# Tuning an antibody against a Helicobacter DUF306 protein

The surface this antibody covered on its target, a DUF306 domain-containing protein from Helicobacter, was a stretch of strand and loop with a helix alongside. It mixed glutamates with tyrosines and isoleucines, offering charges, exposed backbone and greasy patches close together.

The target sequence, possibly a single domain of the protein: MRVLWVLLFGLMCSVLNASESLLGVSAYTLAKVGRFEVESMQLGEYEIIVPYEVENAFLSFAGSQVNGIVGCNSFFAPYQAQGGGKVLVVGAGGLTRKMCASSIESNIEAIFAKNFYGRFIVQGSDELIELVGDNGFRIRLVPSLSLEP

The starting antibody Fv: VH: EVQLQESGPSLVKPSQTLSLTCSVTGDSSSRLVWSWIRKFPGNKLEYMGYIAPSLRTNYHPSLKSRISITRDTSKNQHYLQLSSVTTEDTATYYCANVDRGYWGEGTLVTVSA VL: DIVLTQSPATLSVTPGDSVSLSCRASQSVMVQLHWYQQKSHESPRLLIKYANTRASGIPSRFSGSGSGTDFTLSINSVETEDFGMYFCQQIVSVAQTFGGGTKLEIK

In silico complex, binder last:
């Protein structure tokens, strides 16, 4: 009786763990979590890890709008989920036009603003979400709460 | 302040796996990217790879088939494994955060029969 | 890989001279280039990050300039403590690379 009970309990735990790993992340995960820090961007063999001295590199997903600062200017655009949440579509948006204080802020912002538009495959995990655009642009997002000390 | 210290064997035989530990002490940040870099005789520096806070890794393509970088955040340590070493892997190995300029003292590893 | 070519290989100067060290990339690295000093038996010391920003604690006689493929480290009025090796590093490629170095030596 105890051996059978232990086996049944172990099986239930295994099924639950498998279910969690199969669900993955989606565009709806972005809205549920809300705010993310930008960890890195990649275009082809070029990879830009956002350095810690860049004061602002975040995106907030709320309702049907994404906004944030990736560099020094405020960014905002409409977005929507497609393909049951496997695809994120970012529409035409706006960017404020102040001069950034540093070359690395300006460089990061230029790459972001040029490439964060259009269709993205949503992949990764709850710890690191990757948005992969049709041109191979990748942006990697970490939930802001997971970066708190 | 942050300090880095490499540790591991100073002598490794060809075809074995080189294993090194980087220990981080002080005001360490779990948000930093940690790189492994080596210096060959003749003052040639080679980037090997990094591990990010998310555990995402990047490896130099020339080493990708032989390298593994892992991290234990509870111990403030990260690890380098380089398999199938040859005498060409003889170098001083550093762990570093290149953006903040944090570098360990380096450890010389000799690959010799 | 992005090749970083440093020139000259050796630069012999007298303390008080001002010098410029070159790092040329085989393709654009934007501003993602760091400069290091390494003296014998020491770890690299970060001097300039992102082409033109001095790292914390670096004297103002060191400065960096450039973007894209051509980068310069300048040392205004070289001091005796400045002799040693200087390296550039690009961090924009998934295959990060270092230059071959410039040896700054006393004449």
């Amino acid at each position: 009786m105890r051996v059978l009970w232990v086996l049944l309990f172990g099986l239930m735990c295994s099924v639950l763990n498998a279910s969690e790993s199969l669900l993955g992340v989606s565009a709806y995960t972005l809205a549920k979590v809300g705010r993310f820090e930008v960890e890195s961007m990649q275009l082809g063999e070029y990879e830009i890890i956002v350095p810690y001295e860049v004061e602002n590199a975040f995106l907030s997903f709320a309702g049907s709008q994404v906004n944030g600062i990736v560099g020094c200017n405020s960014f905002f655009a409409p977005y929507q989920a497609q393909g049951g949440g496997k695809v994120l579509v970012v529409g035409a948006g706006g960017l404020t036009r102040k001069m950034c204080a540093s070359s690395i802020e300006s460089n990061i912002e230029a790459i972001f603003a040029k490439n964060f538009y259009g269709r993205f495959i949503v992949q990764g995990s709850d710890e690191l979400i990757e948005l992969v655009g049709d041109n191979g642009f990748r942006i990697r997002l970490v939930p802001s709460l997971s970066l708190e000390p | 302040e942050v300090q880095l210290q490499e540790s591991g064997p100073s002598l490794v035989k060809p075809s074995q796996t080189l294993s090194l530990t980087c220990s981080v002490t002080g005001d360490s940040s779990s948000r930093l990217v940690w790189s492994w870099i080596r210096k060959f005789p003749g003052n040639k520096l080679e980037y090997m790879g990094y591990i990010a806070p998310s555990l995402r890794t990047n490896y130099h393509p020339s080493l990708k088939s032989r390298i593994s970088i892992t991290r234990d955040t509870s111990k403030n340590q990260h690890y380098l494994q380089l398999s199938s070493v040859t005498t060409e892997d003889t170098a001083t190995y550093y762990c570093a955060n290149v953006d903040r300029g944090y570098w360990g003292e380096g450890t010389l590893v000799t690959v010799s029969a | 890989d992005i090749v970083l070519t440093q020139s000259p290989a050796t630069l012999s100067v007298t303390p008080g001279d001002s010098v410029s060290l070159s790092c040329r990339a085989s393709q654009s690295v934007m501003v993602q280039l760091h400069w290091y000093q390494q003296k014998s038996h020491e770890s690299p010391r970060l001097l300039i990050k992102y082409a033109n920003t001095r790292a914390s604690g670096i004297p103002s006689r060191f400065s960096g300039s450039g973007s894209g493929t051509d980068f310069t480290l300048s040392i205004n009025s070289v001091e005796t403590e400045d002799f040693g090796m200087y390296f550039c590093q690009q961090i924009v490629s998934v295959a990060q690379t270092f230059g071959g170095g410039t040896k700054l030596e006393i004449k």

Every structure and every claim about binding here came from computational prediction, not measurement. Residues are numbered sequentially along each chain, not by an antibody scheme.

At the start, heavy-chain CDR-H2 faced the target's E39, E47 and I49, while the light-chain loops lay along its E45 to E47 and the helix carrying I104, N107 and I111. Each mutant was built on the current lead and compared with it.

1. Heavy-chain A52->R lowered predicted affinity sharply. The alanine had only grazed the target's E39, and arginine formed a salt bridge with it. However, heavy-chain R31 lost its hydrogen bond to the target's L147, and light-chain V94 let go of the target's E45. Making room for the long side chain may have cost more than the charge pair returned.

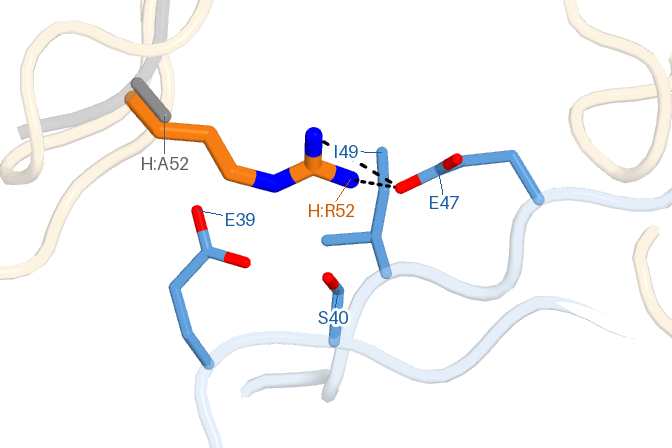
Heavy-chain A52->R near target E39, E47 and I49, with the old side chain in gray, the new one in orange and target residues in blue. Each close-up shows one of several predicted models, with close polar atoms joined by dashes; the text goes by what most predictions agree on, which may be fewer bonds.

2. Heavy-chain S54->R/R100->T was expected to hurt. Position 54 traded contact with the target's L128 for E127 and V142, without a salt bridge. In CDR-H3, threonine gave up the arginine's faint touch on the target's Y52, and the heavy-chain R31 hydrogen bond vanished again. Neither swap could be blamed individually.

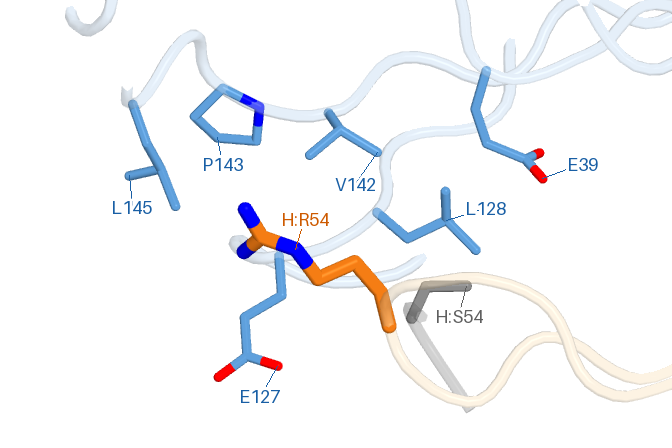
Heavy-chain S54->R with target E127, L128 and V142.

3. Heavy-chain V33->E, in CDR-H1, was predicted to be severely damaging. Valine had rested against the target's I49, and with glutamate the complex could not be modelled reliably. An acid was probably a poor fit beside a hydrophobic residue on an already acidic surface.

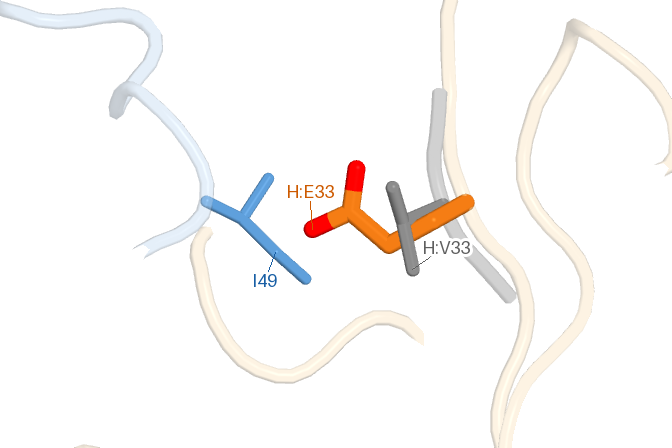
Heavy-chain V33->E beside target I49.

4. Light-chain M30->F, in CDR-L1, left predicted affinity about level. Methionine had reached the target's Y46, I48, N107 and I111, whereas phenylalanine kept only Y46 and N107. A broad ring against Y46 may have made up for the shorter reach, but the lead kept methionine.

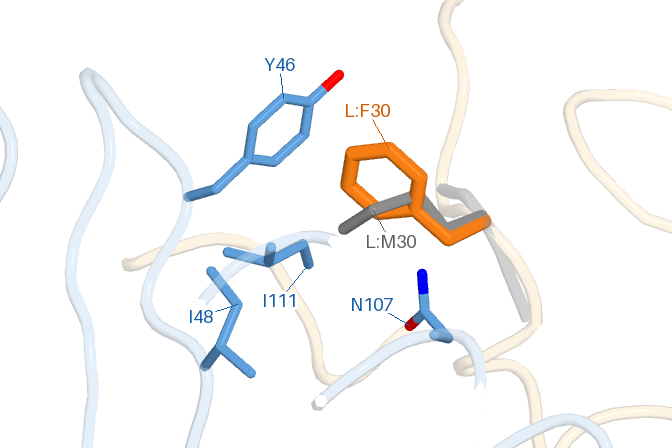
Light-chain M30->F among target Y46, I48, N107 and I111.

5. With heavy-chain N58->K/light-chain S93->D, predicted affinity fell steeply. The original residues had brushed the target's E47 and E45, respectively, and the mutant gave no trustworthy binding arrangement. Aspartate near E45 could have been repelled, though the lysine's part remained unknown.

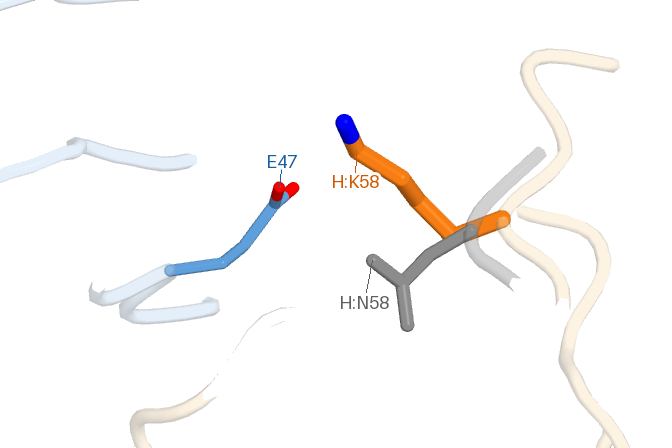
Heavy-chain N58->K near target E47.

6. Light-chain V94->L, in CDR-L3, was predicted to be tolerated, with no clear gain. Leucine preserved the backbone hydrogen bond and side-chain contact with the target's E45 and also reached E47, while heavy-chain R31 lost its bond to the target's L147. A main-chain bond can survive such a conservative swap. Valine stayed in the lead.

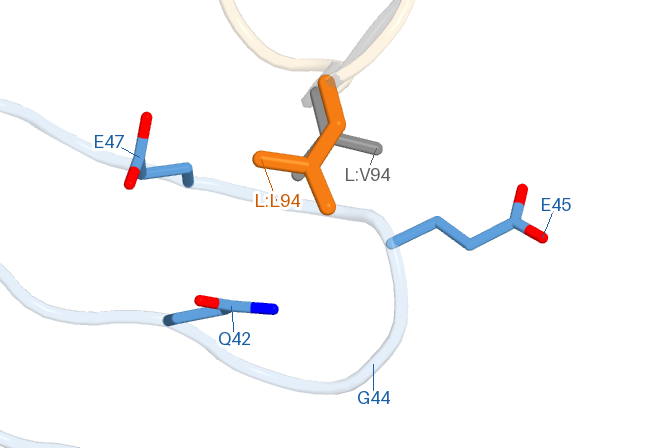
Light-chain V94->L with target E45 and E47.

7. Heavy-chain Y50->N/light-chain V92->H was expected to hurt badly. The tyrosine had hydrogen-bonded to the target's E47 and leaned on I49. The valine had touched the target's Y46 and paired its backbone with that of E47. No dependable complex emerged, perhaps because both swaps replaced hydrophobic surface with polar groups along the same strand.

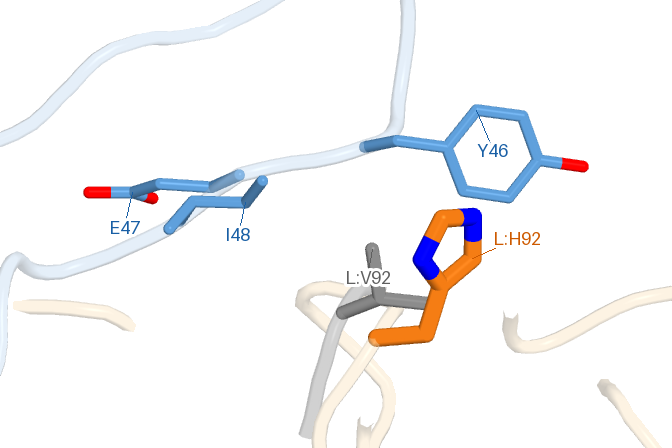
Light-chain V92->H beside target Y46, E47 and I48.

8. Heavy-chain A52->L raised predicted affinity and became the current lead. Where alanine had hardly reached the target's E39, leucine settled against both E39 and I49, although heavy-chain Y50 lost its hydrogen bond to the target's E47. Unlike arginine, leucine apparently filled the gap with a compact, nonpolar shape suited to the isoleucine.

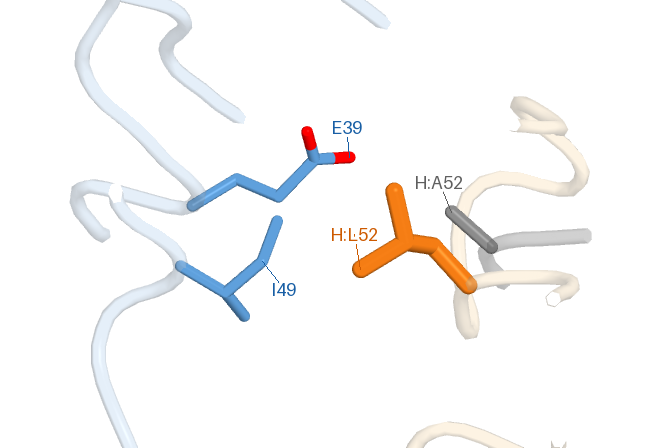
Heavy-chain A52->L with target E39 and I49.

9. Heavy-chain R100->Q made no real difference to predicted affinity. In the new lead, the arginine lay against the target's Y52, and glutamine exchanged that contact for a hydrogen bond to the neighboring E53. The trade looked even, and arginine was retained.

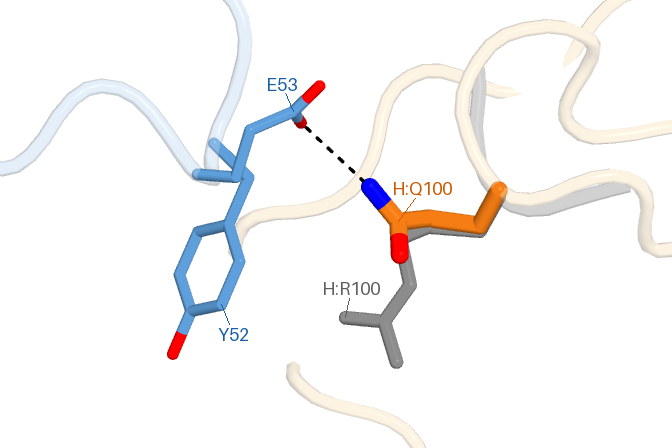
Heavy-chain R100->Q near target Y52 and E53.

10. Heavy-chain S54->G/R56->K was predicted to be highly damaging. Glycine still hydrogen-bonded to the target's E39, using backbone where serine had been the partner. Lysine, though, lost the arginine's salt bridges to the target's E39 and E47, its hydrogen bond to S40 and its contact with L128, while staying near the like-charged R140. Arginine's broad guanidinium group can serve several partners at once, so its loss was the likelier cause, but a more flexible loop may have contributed.

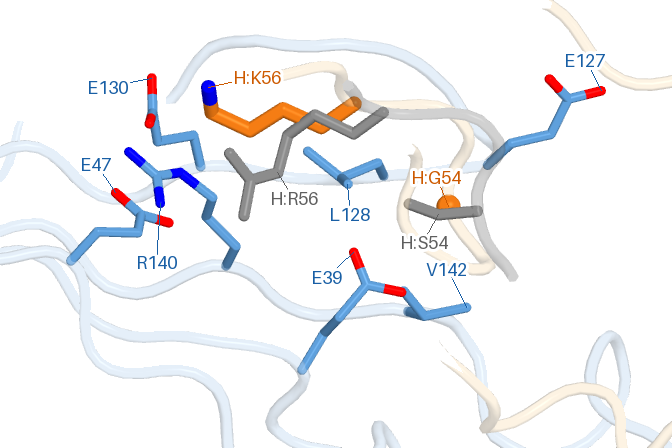
Heavy-chain S54->G/R56->K with target E39, E47, L128 and R140.

11. Predicted affinity dropped a long way with heavy-chain L52->H. Histidine touched the target's E39 but not I49. Heavy-chain Y50 regained its bond to the target's E47, while light-chain Q27 and Q32 lost theirs to the target's Y46 and N107. As with arginine, a bulky polar group that missed I49 seemed to unsettle distant contacts.

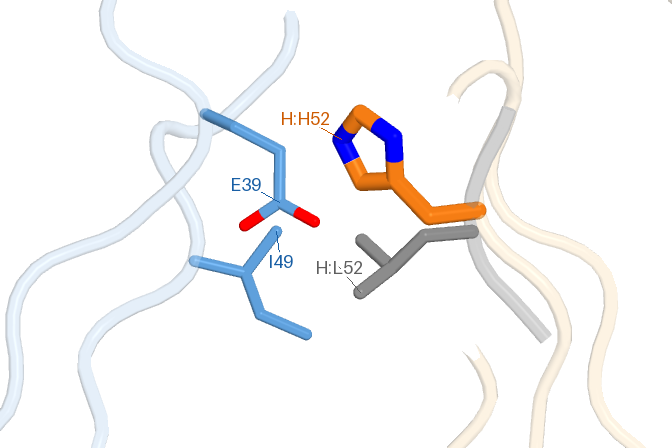
Heavy-chain L52->H with target E39 and I49.

12. Light-chain Q32->Y/V94->L was expected to help, and both swaps entered the current lead. Glutamine had offered a hydrogen bond to the target's N107. Tyrosine kept that bond and added contact with I48, I104 and N107, spanning strand and helix. Leucine held the backbone bond to the target's E45, with its side chain now against E47. Hydrogen bonds from light-chain Q27 and N52 to the target's Y46 and S103 disappeared. Since V94->L alone had been neutral in the starting design, the tyrosine probably supplied the gain.

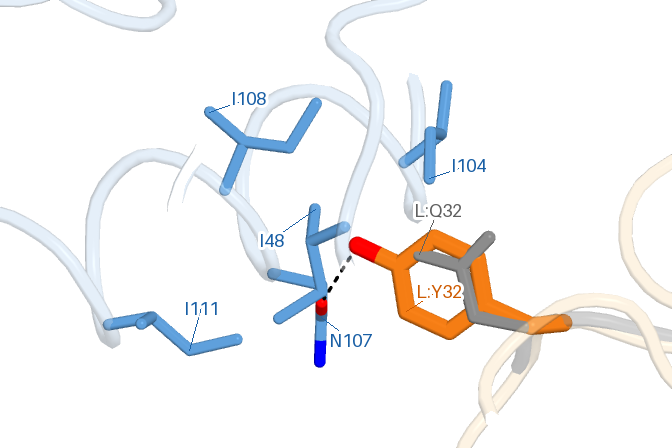
Light-chain Q32->Y among target I48, I104, N107 and I111.

13. Heavy-chain R100->Y was predicted to be neutral and was not adopted. Tyrosine only skimmed the target's Y52, where arginine had made firmer contact. With glutamine also tolerated, this position appeared to contribute little.

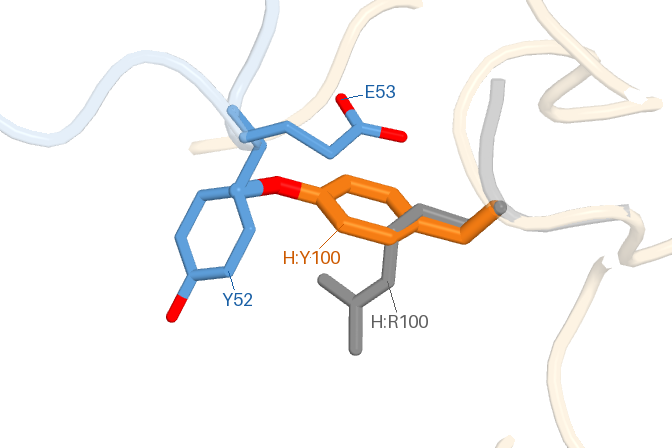
Heavy-chain R100->Y near target Y52 and E53.

14. Heavy-chain Y50->W/light-chain S28->V left predicted affinity essentially unchanged, so the lead stood. Tryptophan maintained the tyrosine's contact with the target's I49 and extended to E47. Valine kept the serine's hydrogen bond to the target's Y46, which came from the backbone. Both existing roles were thus preserved.

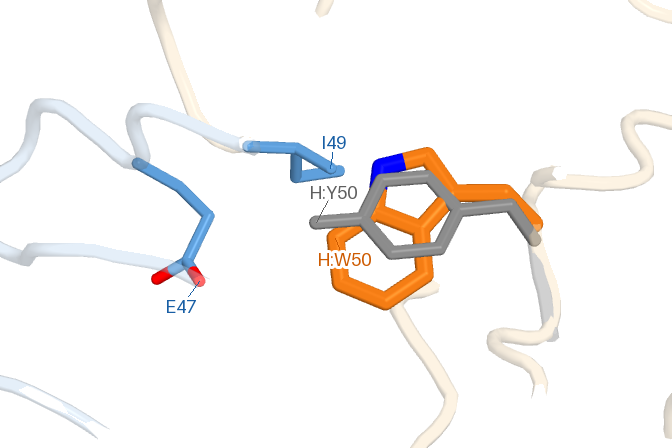
Heavy-chain Y50->W beside target E47 and I49.

15. Heavy-chain R31->K/L32->F was expected neither to help nor to hurt, and was set aside. By now R31 only brushed the target's Y52 and L147, and lysine made no lasting contact. Neither leucine nor phenylalanine at 32 engaged the target steadily, so there was apparently little to lose.

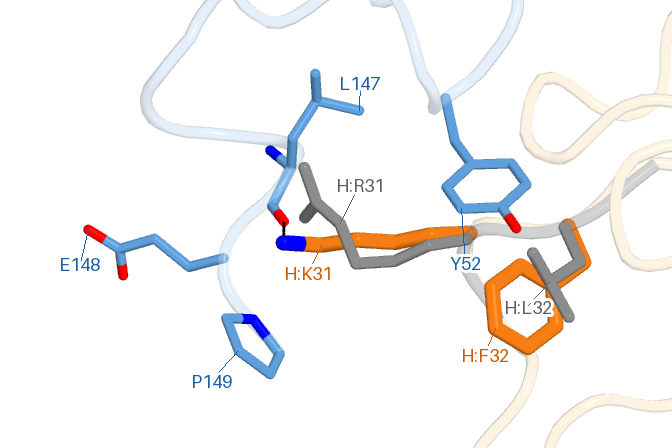
Heavy-chain R31->K/L32->F with target Y52, L147 and P149.

16. Predicted affinity fell with light-chain V92->Y. Tyrosine kept the valine's backbone bond to the target's E47 and its contact with Y46, and added I48. Light-chain S93 also gained contact with Y46, and heavy-chain Y50 bonded to E47 again. Yet light-chain S28 and M30 both lost hold of the target's Y46, suggesting that the large ring crowded out its CDR-L1 neighbors.

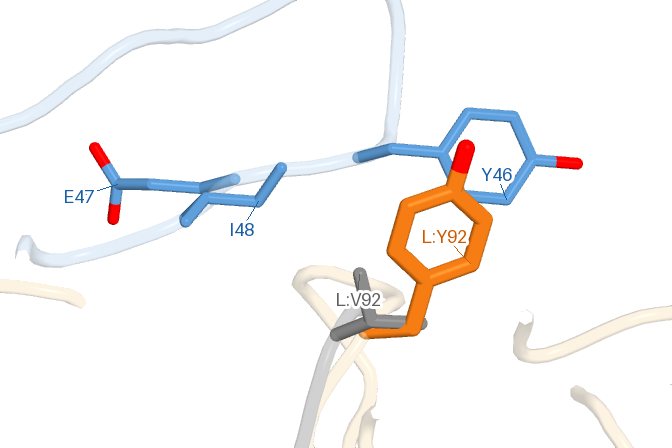
Light-chain V92->Y beside target Y46, E47 and I48.

17. Light-chain S28->T/M30->V was predicted to be damaging. Threonine preserved the backbone bond to the target's Y46, but valine lost methionine's contacts with Y46 and I111 and scarcely reached N107. New contacts from heavy-chain V33 and Y50 to the target's I49 and E47 did not compensate. The short valine was the likelier problem, since phenylalanine had reached Y46 and been tolerated, although the swaps were not tested separately.

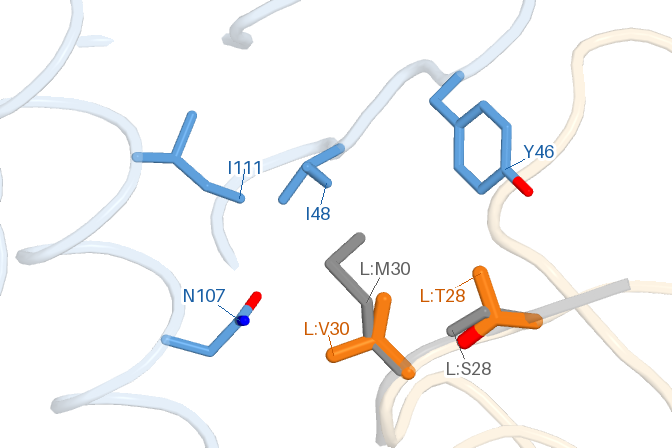
Light-chain S28->T/M30->V with target Y46, I48, N107 and I111.

The best design overall was mutant 12, carrying heavy-chain A52->L and light-chain Q32->Y/V94->L. Its interface was modelled with confidence, and its predicted affinity was far above that of the starting antibody.

The final sequence: VH: EVQLQESGPSLVKPSQTLSLTCSVTGDSSSRLVWSWIRKFPGNKLEYMGYILPSLRTNYHPSLKSRISITRDTSKNQHYLQLSSVTTEDTATYYCANVDRGYWGEGTLVTVSA VL: DIVLTQSPATLSVTPGDSVSLSCRASQSVMVYLHWYQQKSHESPRLLIKYANTRASGIPSRFSGSGSGTDFTLSINSVETEDFGMYFCQQIVSLAQTFGGGTKLEIK

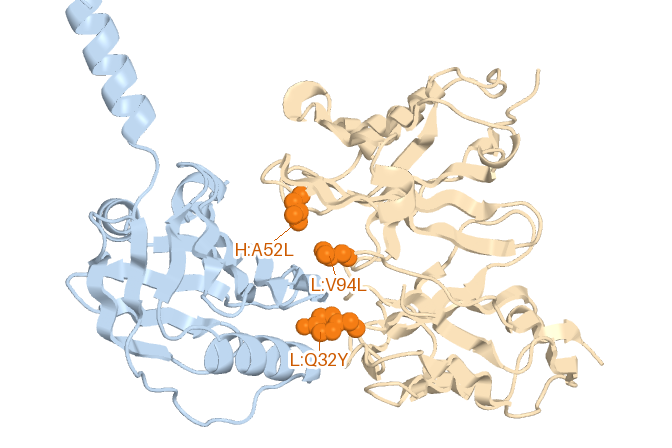
The whole final complex, with the target in pale blue, the antibody in pale orange and side chains that differ from the start as orange spheres.

For this target, the predictions favored covering exposed isoleucines while preserving the polar contacts around them. On the heavy chain, that meant leucine at 52 and an aromatic at 50 against the target's I49, with arginine at 56 bridging its E39 and E47. On the light chain, it meant tyrosine at 32 across the target's I48, I104 and N107, a side chain at 30 long enough to reach its Y46, and a compact valine at 92. Backbone hydrogen bonds from light-chain 28, 92 and 94 held the target's E45 to E47 stretch. Light-chain 28 and 94 and heavy-chain 31, 32 and 100 allowed some variety.

The predictions argued against bulky polar residues at heavy-chain 52, an acid at heavy-chain 33 and a large ring at light-chain 92. Less certainly, because those swaps came in pairs, they also disfavored replacing heavy-chain R56, shortening light-chain M30 or putting an acid near the target's E45. A new salt bridge or hydrogen bond was not enough when other contacts were lost along the way.